# Fitting an antibody to osmotically-inducible protein Y

The target was osmotically-inducible protein Y from Betaproteobacteria, or possibly one domain of it: MNGSRTIKRYGAATALLACMSLGVLGGCASNDPRRSVAESVDDAAITAKVKAALVGDPELKASDINVETVQGVVQLSGFVSSAESVATAATVARTVKGVKSVRNDLRLK

The starting binder was an antibody Fv: VH: QVQLQESGPGLVKPSETLSLTCTVSGFSISNNFWHWVRQAPGKGLEWLGVIRNSDYTYYNTPFTSRLTISVDTSKNQFSLKLSSVTAADTAVYYCARAKHSPMDHWGQGTLVTVSS VL: EIVLTQSPDFQSVTPKEKVTITCRASQSVEFFLHWYQQKPDQSPKLLIKHATLLASGIPSRFSGSGSGTDFTLTINSLEAEDAATYYCQQDGDYPLTFGQGTKLEIK

Co-folded model of the target and the binder:
């Protein structure tokens, strides 16, 4: 599968694989095939909706919370003033359409 | 003071739709999470689903095809409809409120019996 | 789906004794674990929220500990009124799930 050079046509040739044929990302296709343009657009929309939901919640200071989304996994980060705010932010984020899971990396100040 | 009160028919025939309403007093239904939980006689608690406002719902997996939870903000109520019921749906049904997490206010519960 | 397993299923205890009930989650729920008390013919009542925080109006003899997958509810000096069934519940991931319950009776 990887590269035809190692084959050498000595009758034991098995390394036929170009770098594109395996998930050896560092060696072949350099790009992550699990990240389509449509998924990137969906992640940006999810991030925007999560930020909007946090802004709309009266219990949260959304300016203290950073939001990043990768393939529907939302990461929350920053420093908040209470343990209840940590829980609230994750709960609100989970309600947004397209969110598959939440990684809650918020810390108390 | 928040109070929740379930209401609806206590007897439902098999294959019909179970319909319950939770009336909320003490504050607005908006911007809270409203849950339905049930408990079959002698059994544990089973979460059915949640609604927040009118635009977010999540139903527990066994109920995704039969369950509808909705809100009527003008009456400060939310409701449950469970279609195609069988004897296995006989339970005490509770409504509950969470600001976000956890469910901190519960109705008194209403028994619904599914029987011919 | 996250399964919560409580231990024990049933316990008969003498007043004023210390009671410990455990809840183990099949995967981490961080601190999104709550404890409820349910007396016969009553709705559940929140005792402990977020693993360790005492809910409003709950006596200080109740406490909670743990995080991740292993959680404990403790009643430090059991009162007769504490006879009930106790449930742990997680909301770290949907669907929300409850433990099977621990029934506590007074000797």
């Amino acid at each position: 599968m990887n590269g035809s050079r190692t084959i050498k046509r000595y009758g034991a040739a098995t390394a036929l694989l170009a770098c594109m044929s395996l998930g050896v990302l560092g060696g072949c296709a350099s790009n992550d095939p699990r990240r389509s343009v449509a998924e990137s657009v969906d992640d940006a929309a999810i991030t925007a909706k999560v930020k909007a939901a946090l802004v709309g919640d009266p219990e949260l200071k959304a300016s203290d919370i950073n939001v990043e989304t990768v393939q529907g996994v939302v990461q929350l980060s920053g420093f908040v003033s209470s343990a209840e705010s940590v829980a609230t932010a994750a709960t609100v984020a989970r309600t947004v359409k397209g969110v598959k899971s939440v990684r809650n990396d918020l810390r108390l100040k | 003071q928040v109070q929740l009160q379930e209401s609806g028919p206590g007897l439902v025939k098999p294959s019909e739709t179970l319909s319950l309403t939770c009336t909320v007093s003490g504050f607005s239904i908006s911007n809270n999470f409203w849950h339905w939980v049930r408990q079959a006689p002698g059994k544990g608690l089973e979460w059915l689903g949640v609604i927040r406002n009118s635009d977010y719902t999540y139903y527990n997996t066994p109920f995704t095809s039969r369950l509808t939870i909705s809100v009527d903000t003008s009456k400060n109520q939310f409701s449950l409809k469970l279609s195609s019921v069988t004897a296995a749906d006989t339970a005490v049904y509770y409504c509950a409120r969470a600001k976000h997490s956890p469910m901190d206010h519960w109705g008194q519960g209403t028994l619904v019996t599914v029987s011919s | 789906e996250i399964v919560l397993t409580q231990s024990p299923d049933f316990q008969s205890v003498t007043p004023k004794e210390k009671v410990t009930i455990t809840c183990r989650a099949s995967q981490s729920v961080e601190f999104f674990l709550h404890w409820y008390q349910q007396k016969p013919d009553q709705s559940p009542k929140l005792l402990i929220k977020h693993a360790t925080l005492l809910a409003s109006g709950i006596p200080s003899r109740f406490s909670g500990s743990g995080s991740g997958t292993d959680f404990t509810l403790t009643i430090n000096s059991l009162e007769a009124e504490d006879a009930a069934t106790y449930y742990c519940q997680q909301d770290g991931d949907y669907p929300l799930t409850f433990g099977q319950g621990t029934k506590l009776e007074i000797k």

The site comprised a helical face running from A83 to T95, strand residues S101, V102 and N104, and loop residues D57, E59, D105 and L106. Every structure and binding effect described here was computed, and none was measured.

Binder residues carry HC or LC for the heavy or light chain, while residues without a prefix belong to the target. Numbering is sequential along each chain and follows no antibody scheme.

## The helix and its neighboring loop

The first variant was HC Y56→F + LC F32→L, in CDR-H2 and CDR-L1. The starting design had no reliable placement on the target, so the old residues' contacts were unknown. The variant behaved as an improved binder in the prediction and became the best design so far. HC F56 rested against T95, and LC L32 against A87. These nonpolar side chains plausibly suited the helix's methyl groups, though neither could be credited alone.

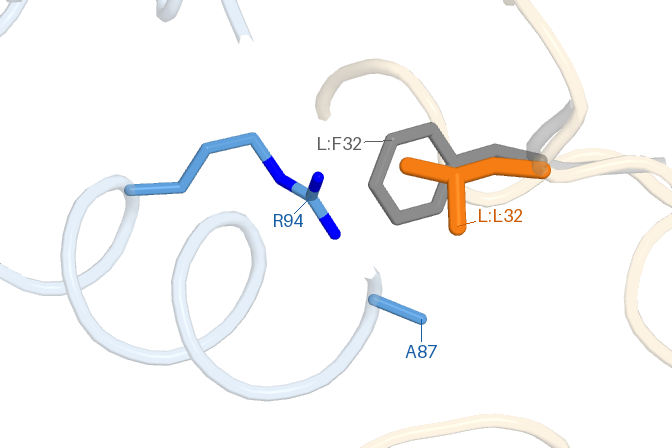
LC F32→L near A87 and R94, with the old binder overlaid on the new pose, the old side chain gray, the new one orange and target residues blue. Each close-up shows one of several predicted models, with close polar atoms joined by dashes; the discussion ignores those that don't recur across predictions.

Next came HC Y58→H + HC H100→Y. HC Y58 had no lasting contact, while HC H100, in CDR-H3, hydrogen-bonded to D57 and touched E59, T88 and T91. Predicted binding surpassed that of the best design so far, and both replacements were kept. The pose shifted, with HC Y100 retaining those contacts and also packing against D57 and V92. HC H58 still lacked a steady partner. The longer reach of tyrosine may have helped, but it was not tested separately.

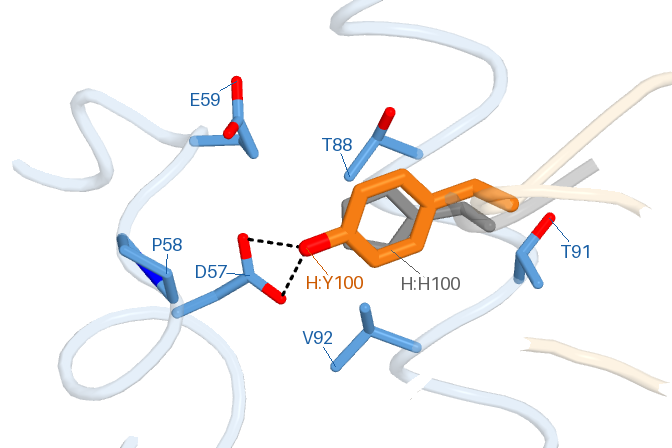
HC H100→Y among D57, E59, T88, T91 and V92.

## Around R94 and T95

LC D91→T changed a CDR-L3 residue whose backbone hydrogen-bonded to R94. Relative to the best design so far, it made a poorer predicted binder and was dropped. LC T91 only grazed R94, and LC F31 lost contact with V86. A branched side chain may have disturbed the loop shape that presented the backbone.

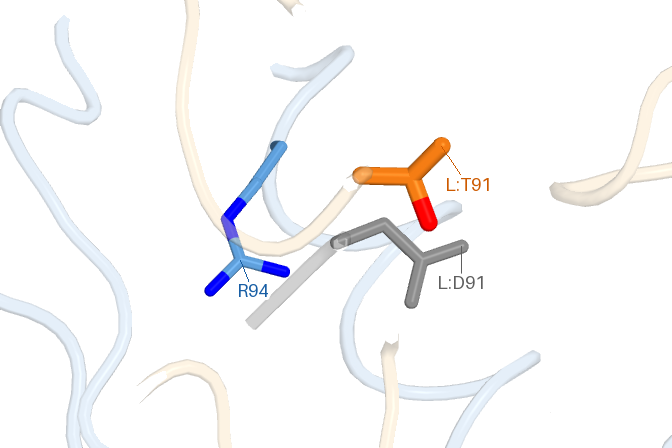
LC D91→T beside R94.

HC F56→N replaced a ring that now lay against both R94 and T95. This variant was predicted to bind far more loosely and was set aside. No dependable pose emerged, suggesting that a small polar amide could not supply the ring's packing surface.

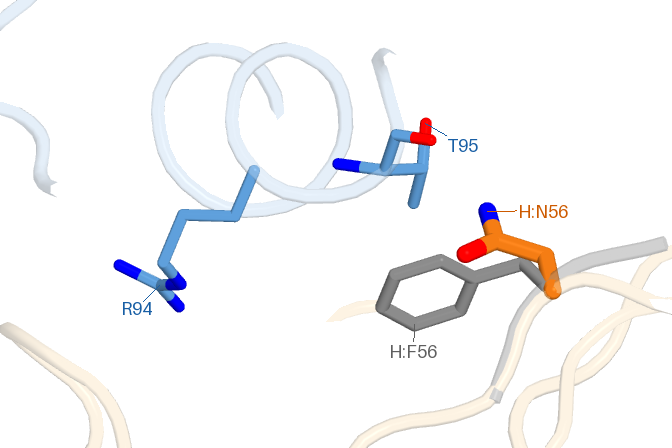
HC F56→N near R94 and T95, with the variant overlaid on the earlier design's pose.

HC F56→Y + LC Y94→R changed the same ring along with a CDR-L3 tyrosine that also leaned on R94. The computed effect on binding was negative, and neither replacement stayed. HC Y56 touched only T95, while LC R94 sat close to the target's R94. Repulsion between the two positive charges was a likely contributor.

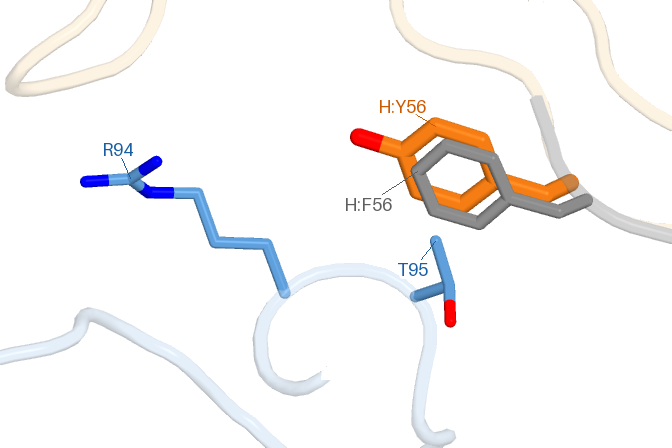
HC F56→Y beside R94 and T95.

In HC F33→S + LC E30→S, the CDR-H1 phenylalanine had covered T91 and T95, and the CDR-L1 glutamate had touched N104 near the similarly charged D105. The pair behaved as a compromised binder in the model and was discarded. LC S30 still reached N104, but HC S33 made no stable contact. Losing the ring probably outweighed any relief from removing the charge.

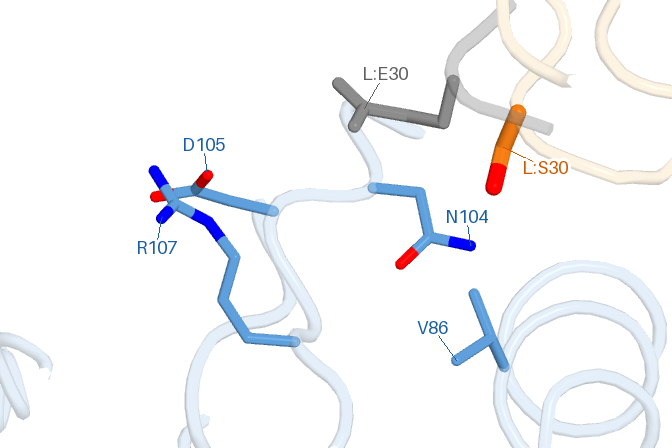
LC E30→S near V86, N104, D105 and R107.

HC F33→W put a larger aromatic at the position facing T91 and T95. Its predicted binding trailed far behind that of the best design so far, so phenylalanine stayed. The variant could not be placed reliably, perhaps because tryptophan was too bulky for the space.

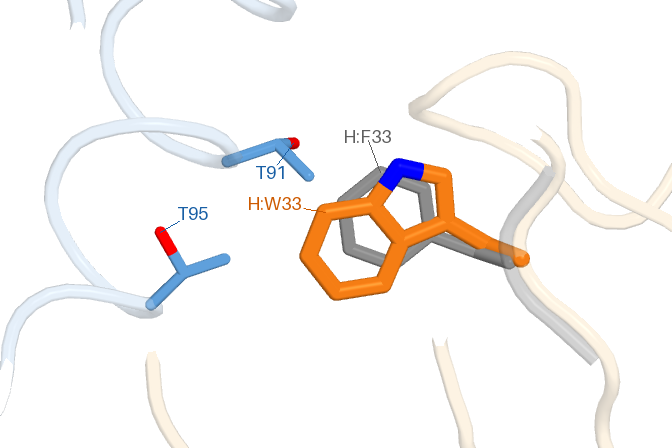
HC F33→W with T91 and T95.

## The acidic loop at D57 and E59

HC K99→N replaced a CDR-H3 lysine that lay against E59 and formed a salt bridge with it. This made the antibody a much poorer predicted binder, and it was not kept. The model found no convincing pose. Shorter and uncharged, asparagine presumably could not stand in for that ion pair.

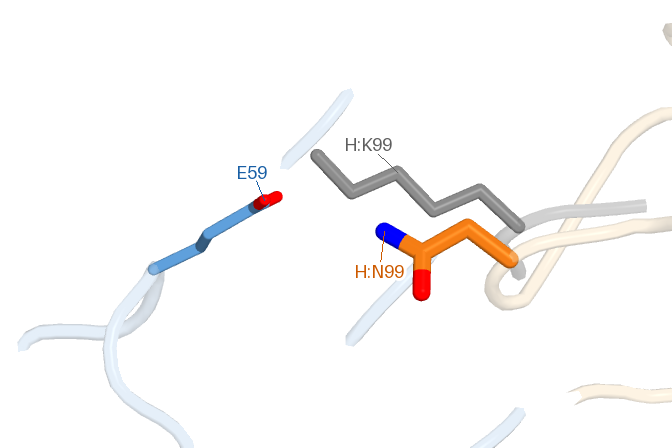
HC K99→N with E59.

HC R52→F altered a CDR-H2 residue that only brushed D57. The variant was expected to bind far more loosely and was dropped. It had no trustworthy pose, a larger effect than that faint contact explained. The arginine may have supported the binder's loops or complemented the acidic patch from a distance.

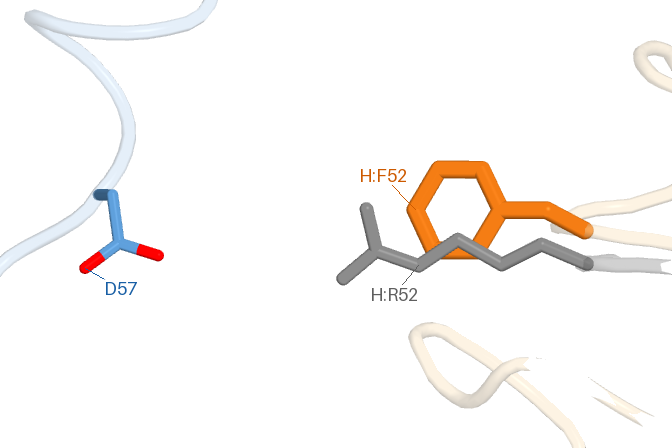
HC R52→F with D57.

## From the helix to the strand at N104

HC F56→Y + LC E30→Q revisited the ring on R94 and T95 and the glutamate by N104 and D105. The predicted effect on binding was about neutral, and the best design so far was unchanged. HC Y56 held both helix contacts, while LC Q30 touched N104 and hydrogen-bonded to the backbones of N104 and L106. Either these bonds added little, or the tyrosine offset their benefit.

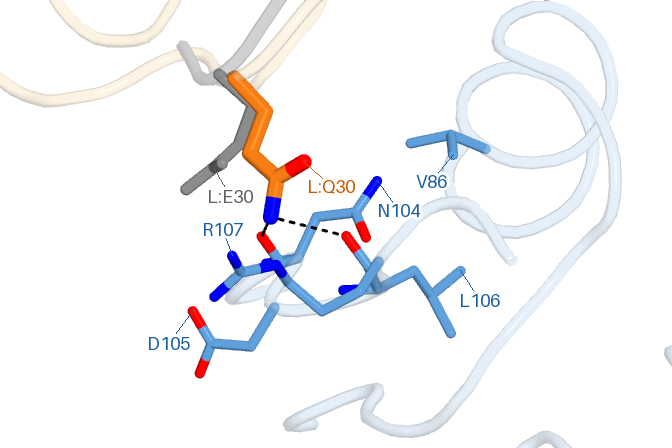
LC E30→Q near V86, N104, D105 and L106.

HC F33→Q exchanged the ring over T91 and T95 for a flexible amide. It behaved as a severely compromised binder in the prediction and was rejected. No clear pose remained. Together with the serine and tryptophan variants, this suggested a need for a nonpolar side chain of about phenylalanine's size.

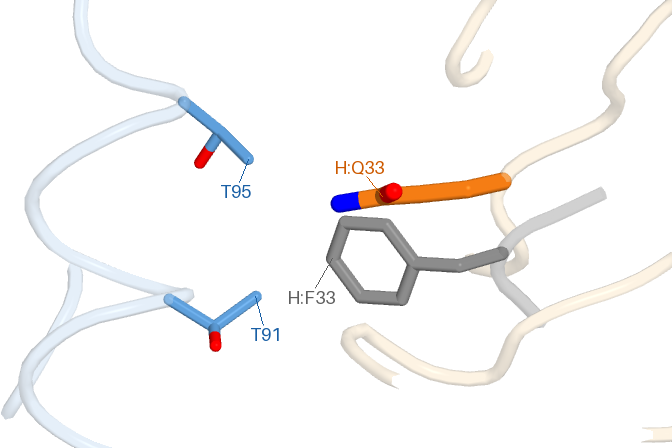
HC F33→Q with T91 and T95.

LC E30→N put a shorter, neutral residue where glutamate touched N104 and approached D105. Its modelled binding far surpassed that of the best design so far, and it was carried forward. LC N30 packed against V86 and N104 and hydrogen-bonded to N104 itself and to the backbones of N104 and L106. LC D93 gained a hydrogen bond to the V102 backbone, although LC F31 let go of V86. Asparagine likely removed the repulsion while placing its amide at a suitable distance from the strand.

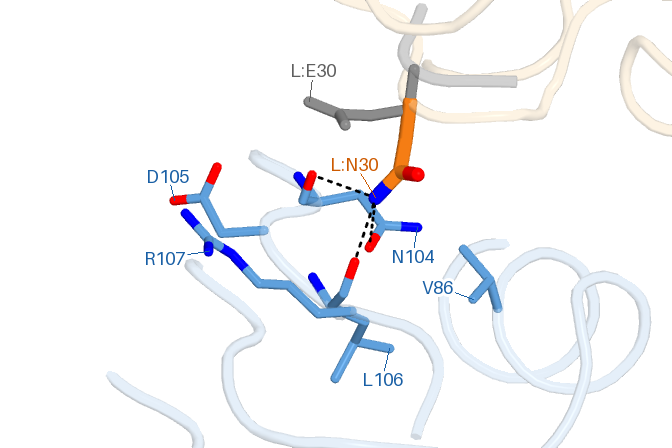
LC E30→N near V86, N104, D105 and L106.

LC N30→D + LC Y94→Q changed that hydrogen-bonding amide and the tyrosine against R94. Relative to the best design so far, the pair made a far poorer predicted binder and was abandoned. LC D30 scarcely reached N104, and LC Q94 had no persistent partner. Contacts from LC F31 to L108, LC H50 to A83 and LC D93 to S101 also disappeared. Aspartate lacks the amide's hydrogen-bond donor and restored negative charge near D105, which could explain part of the loss.

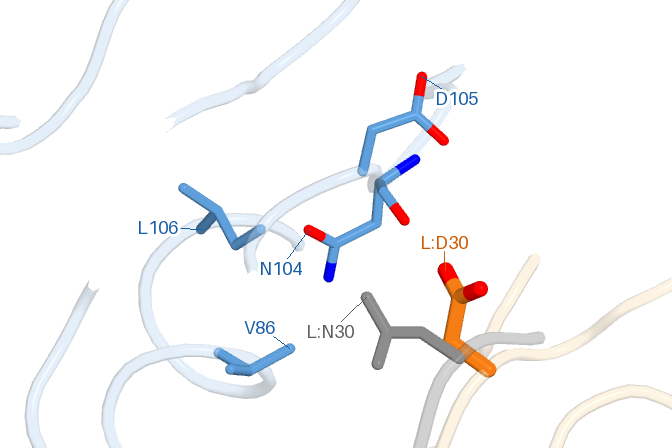
LC N30→D near V86, N104, D105 and L106.

HC F33→N + LC Y94→F replaced the ring on T91 and T95 and the ring on R94. The variant was predicted to bind much more loosely, and neither replacement was retained. LC F94 still met R94, but HC N33 only skimmed its threonines. LC F31 regained V86, while LC N30 lost its bond to L106, LC H50 left A83 and LC D93 left S101. The heavy-chain replacement seemed the likelier cause, given the earlier results there.

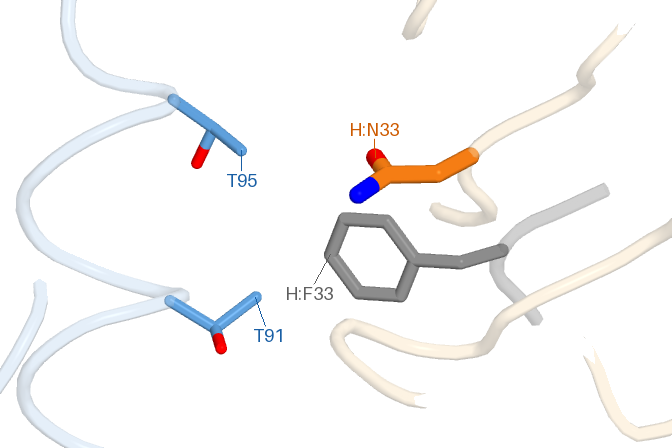
HC F33→N beside T91 and T95.

## The light chain along the helix

LC F31→I changed a CDR-L1 ring that touched A83 and L108. The computed effect on binding was positive, and this became the best design so far. LC I31 nestled against A83 and V86, and LC L32 picked up V86 as LC N30 released it. The compact, branched side chain apparently let the loop fit the helix more closely.

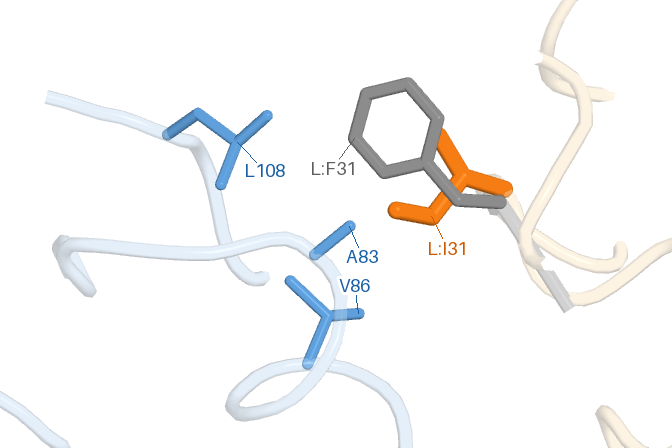
LC F31→I among A83, V86 and L108.

LC I31→P then replaced the isoleucine on A83 and V86. It behaved as a weaker binder in the model, so isoleucine remained. LC P31 kept only V86, and neighboring LC N30 lost its packing and hydrogen bonds with N104. Proline's constrained backbone probably pulled that neighbor out of position.

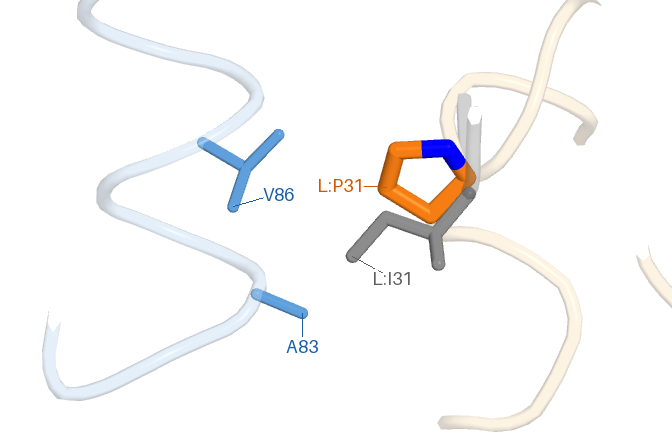
LC I31→P beside A83 and V86.

LC L53→V + LC Y94→N altered a CDR-L2 leucine that grazed A83 and E84, plus the tyrosine on R94. Predicted binding resembled that of the best design so far, and the pair was not adopted. LC V53 had no consistent contact, whereas LC N94 both touched and hydrogen-bonded to R94. LC H50 gained A87, and HC K99 lost its packing against E59. Small gains and losses may have cancelled.

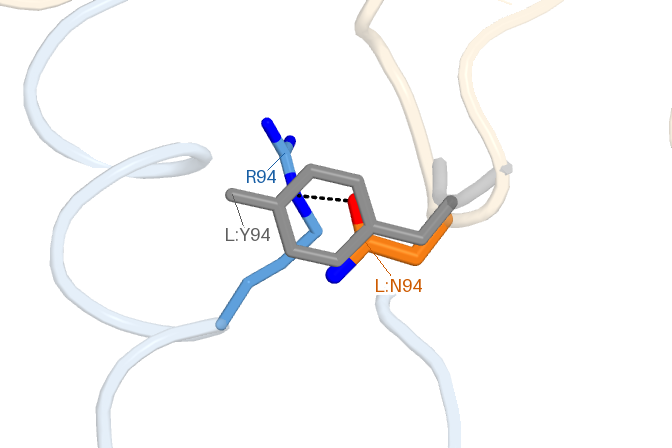
LC Y94→N beside R94.

## The whole interface

The overall best design carried HC Y56→F + HC Y58→H + HC H100→Y + LC E30→N + LC F31→I + LC F32→L. It had a confidently modelled interface and was predicted to bind far better than the start.

Its sequence was: VH: QVQLQESGPGLVKPSETLSLTCTVSGFSISNNFWHWVRQAPGKGLEWLGVIRNSDFTHYNTPFTSRLTISVDTSKNQFSLKLSSVTAADTAVYYCARAKYSPMDHWGQGTLVTVSS VL: EIVLTQSPDFQSVTPKEKVTITCRASQSVNILLHWYQQKPDQSPKLLIKHATLLASGIPSRFSGSGSGTDFTLTINSLEAEDAATYYCQQDGDYPLTFGQGTKLEIK

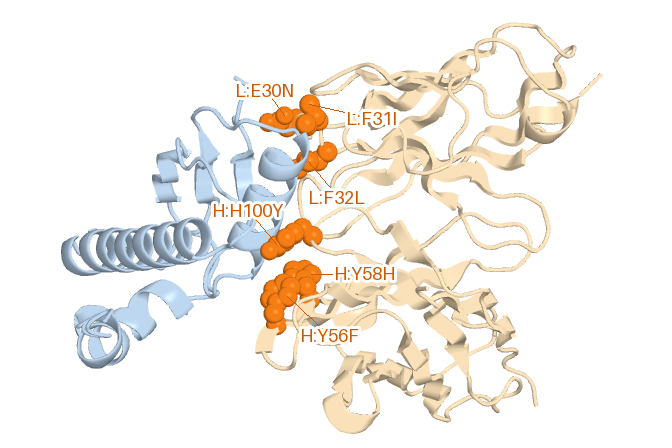
The final complex, with the target pale blue, the binder pale orange and side chains that differ from the start shown as orange spheres.

Along the helix, the predictions favored nonpolar side chains of fitting size: phenylalanines at HC 33 and HC 56 around T95, isoleucine at LC 31 against A83 and V86, and leucine at LC 32 against V86 and A87. At the acidic loop, they favored lysine at HC 99 to pair with E59, tyrosine at HC 100 to span D57 and the helix, and keeping arginine at HC 52. LC L32 and HC Y100 were introduced only in paired replacements, so their support was less direct.

At the strand, the preference was for a short, neutral amide at LC 30. The final model also held R94 through the backbones of LC D91 and LC G92, set LC D93 against S101 and V102, and met E84 with LC H50 and a salt bridge from framework LC K49. LC Y94 lay against R94, though asparagine appeared tolerable there.

The predictions argued against acidic residues near D105, a positive charge facing R94, proline at LC 31, smaller polar substitutes for either heavy-chain phenylalanine, and a bulkier ring at HC 33.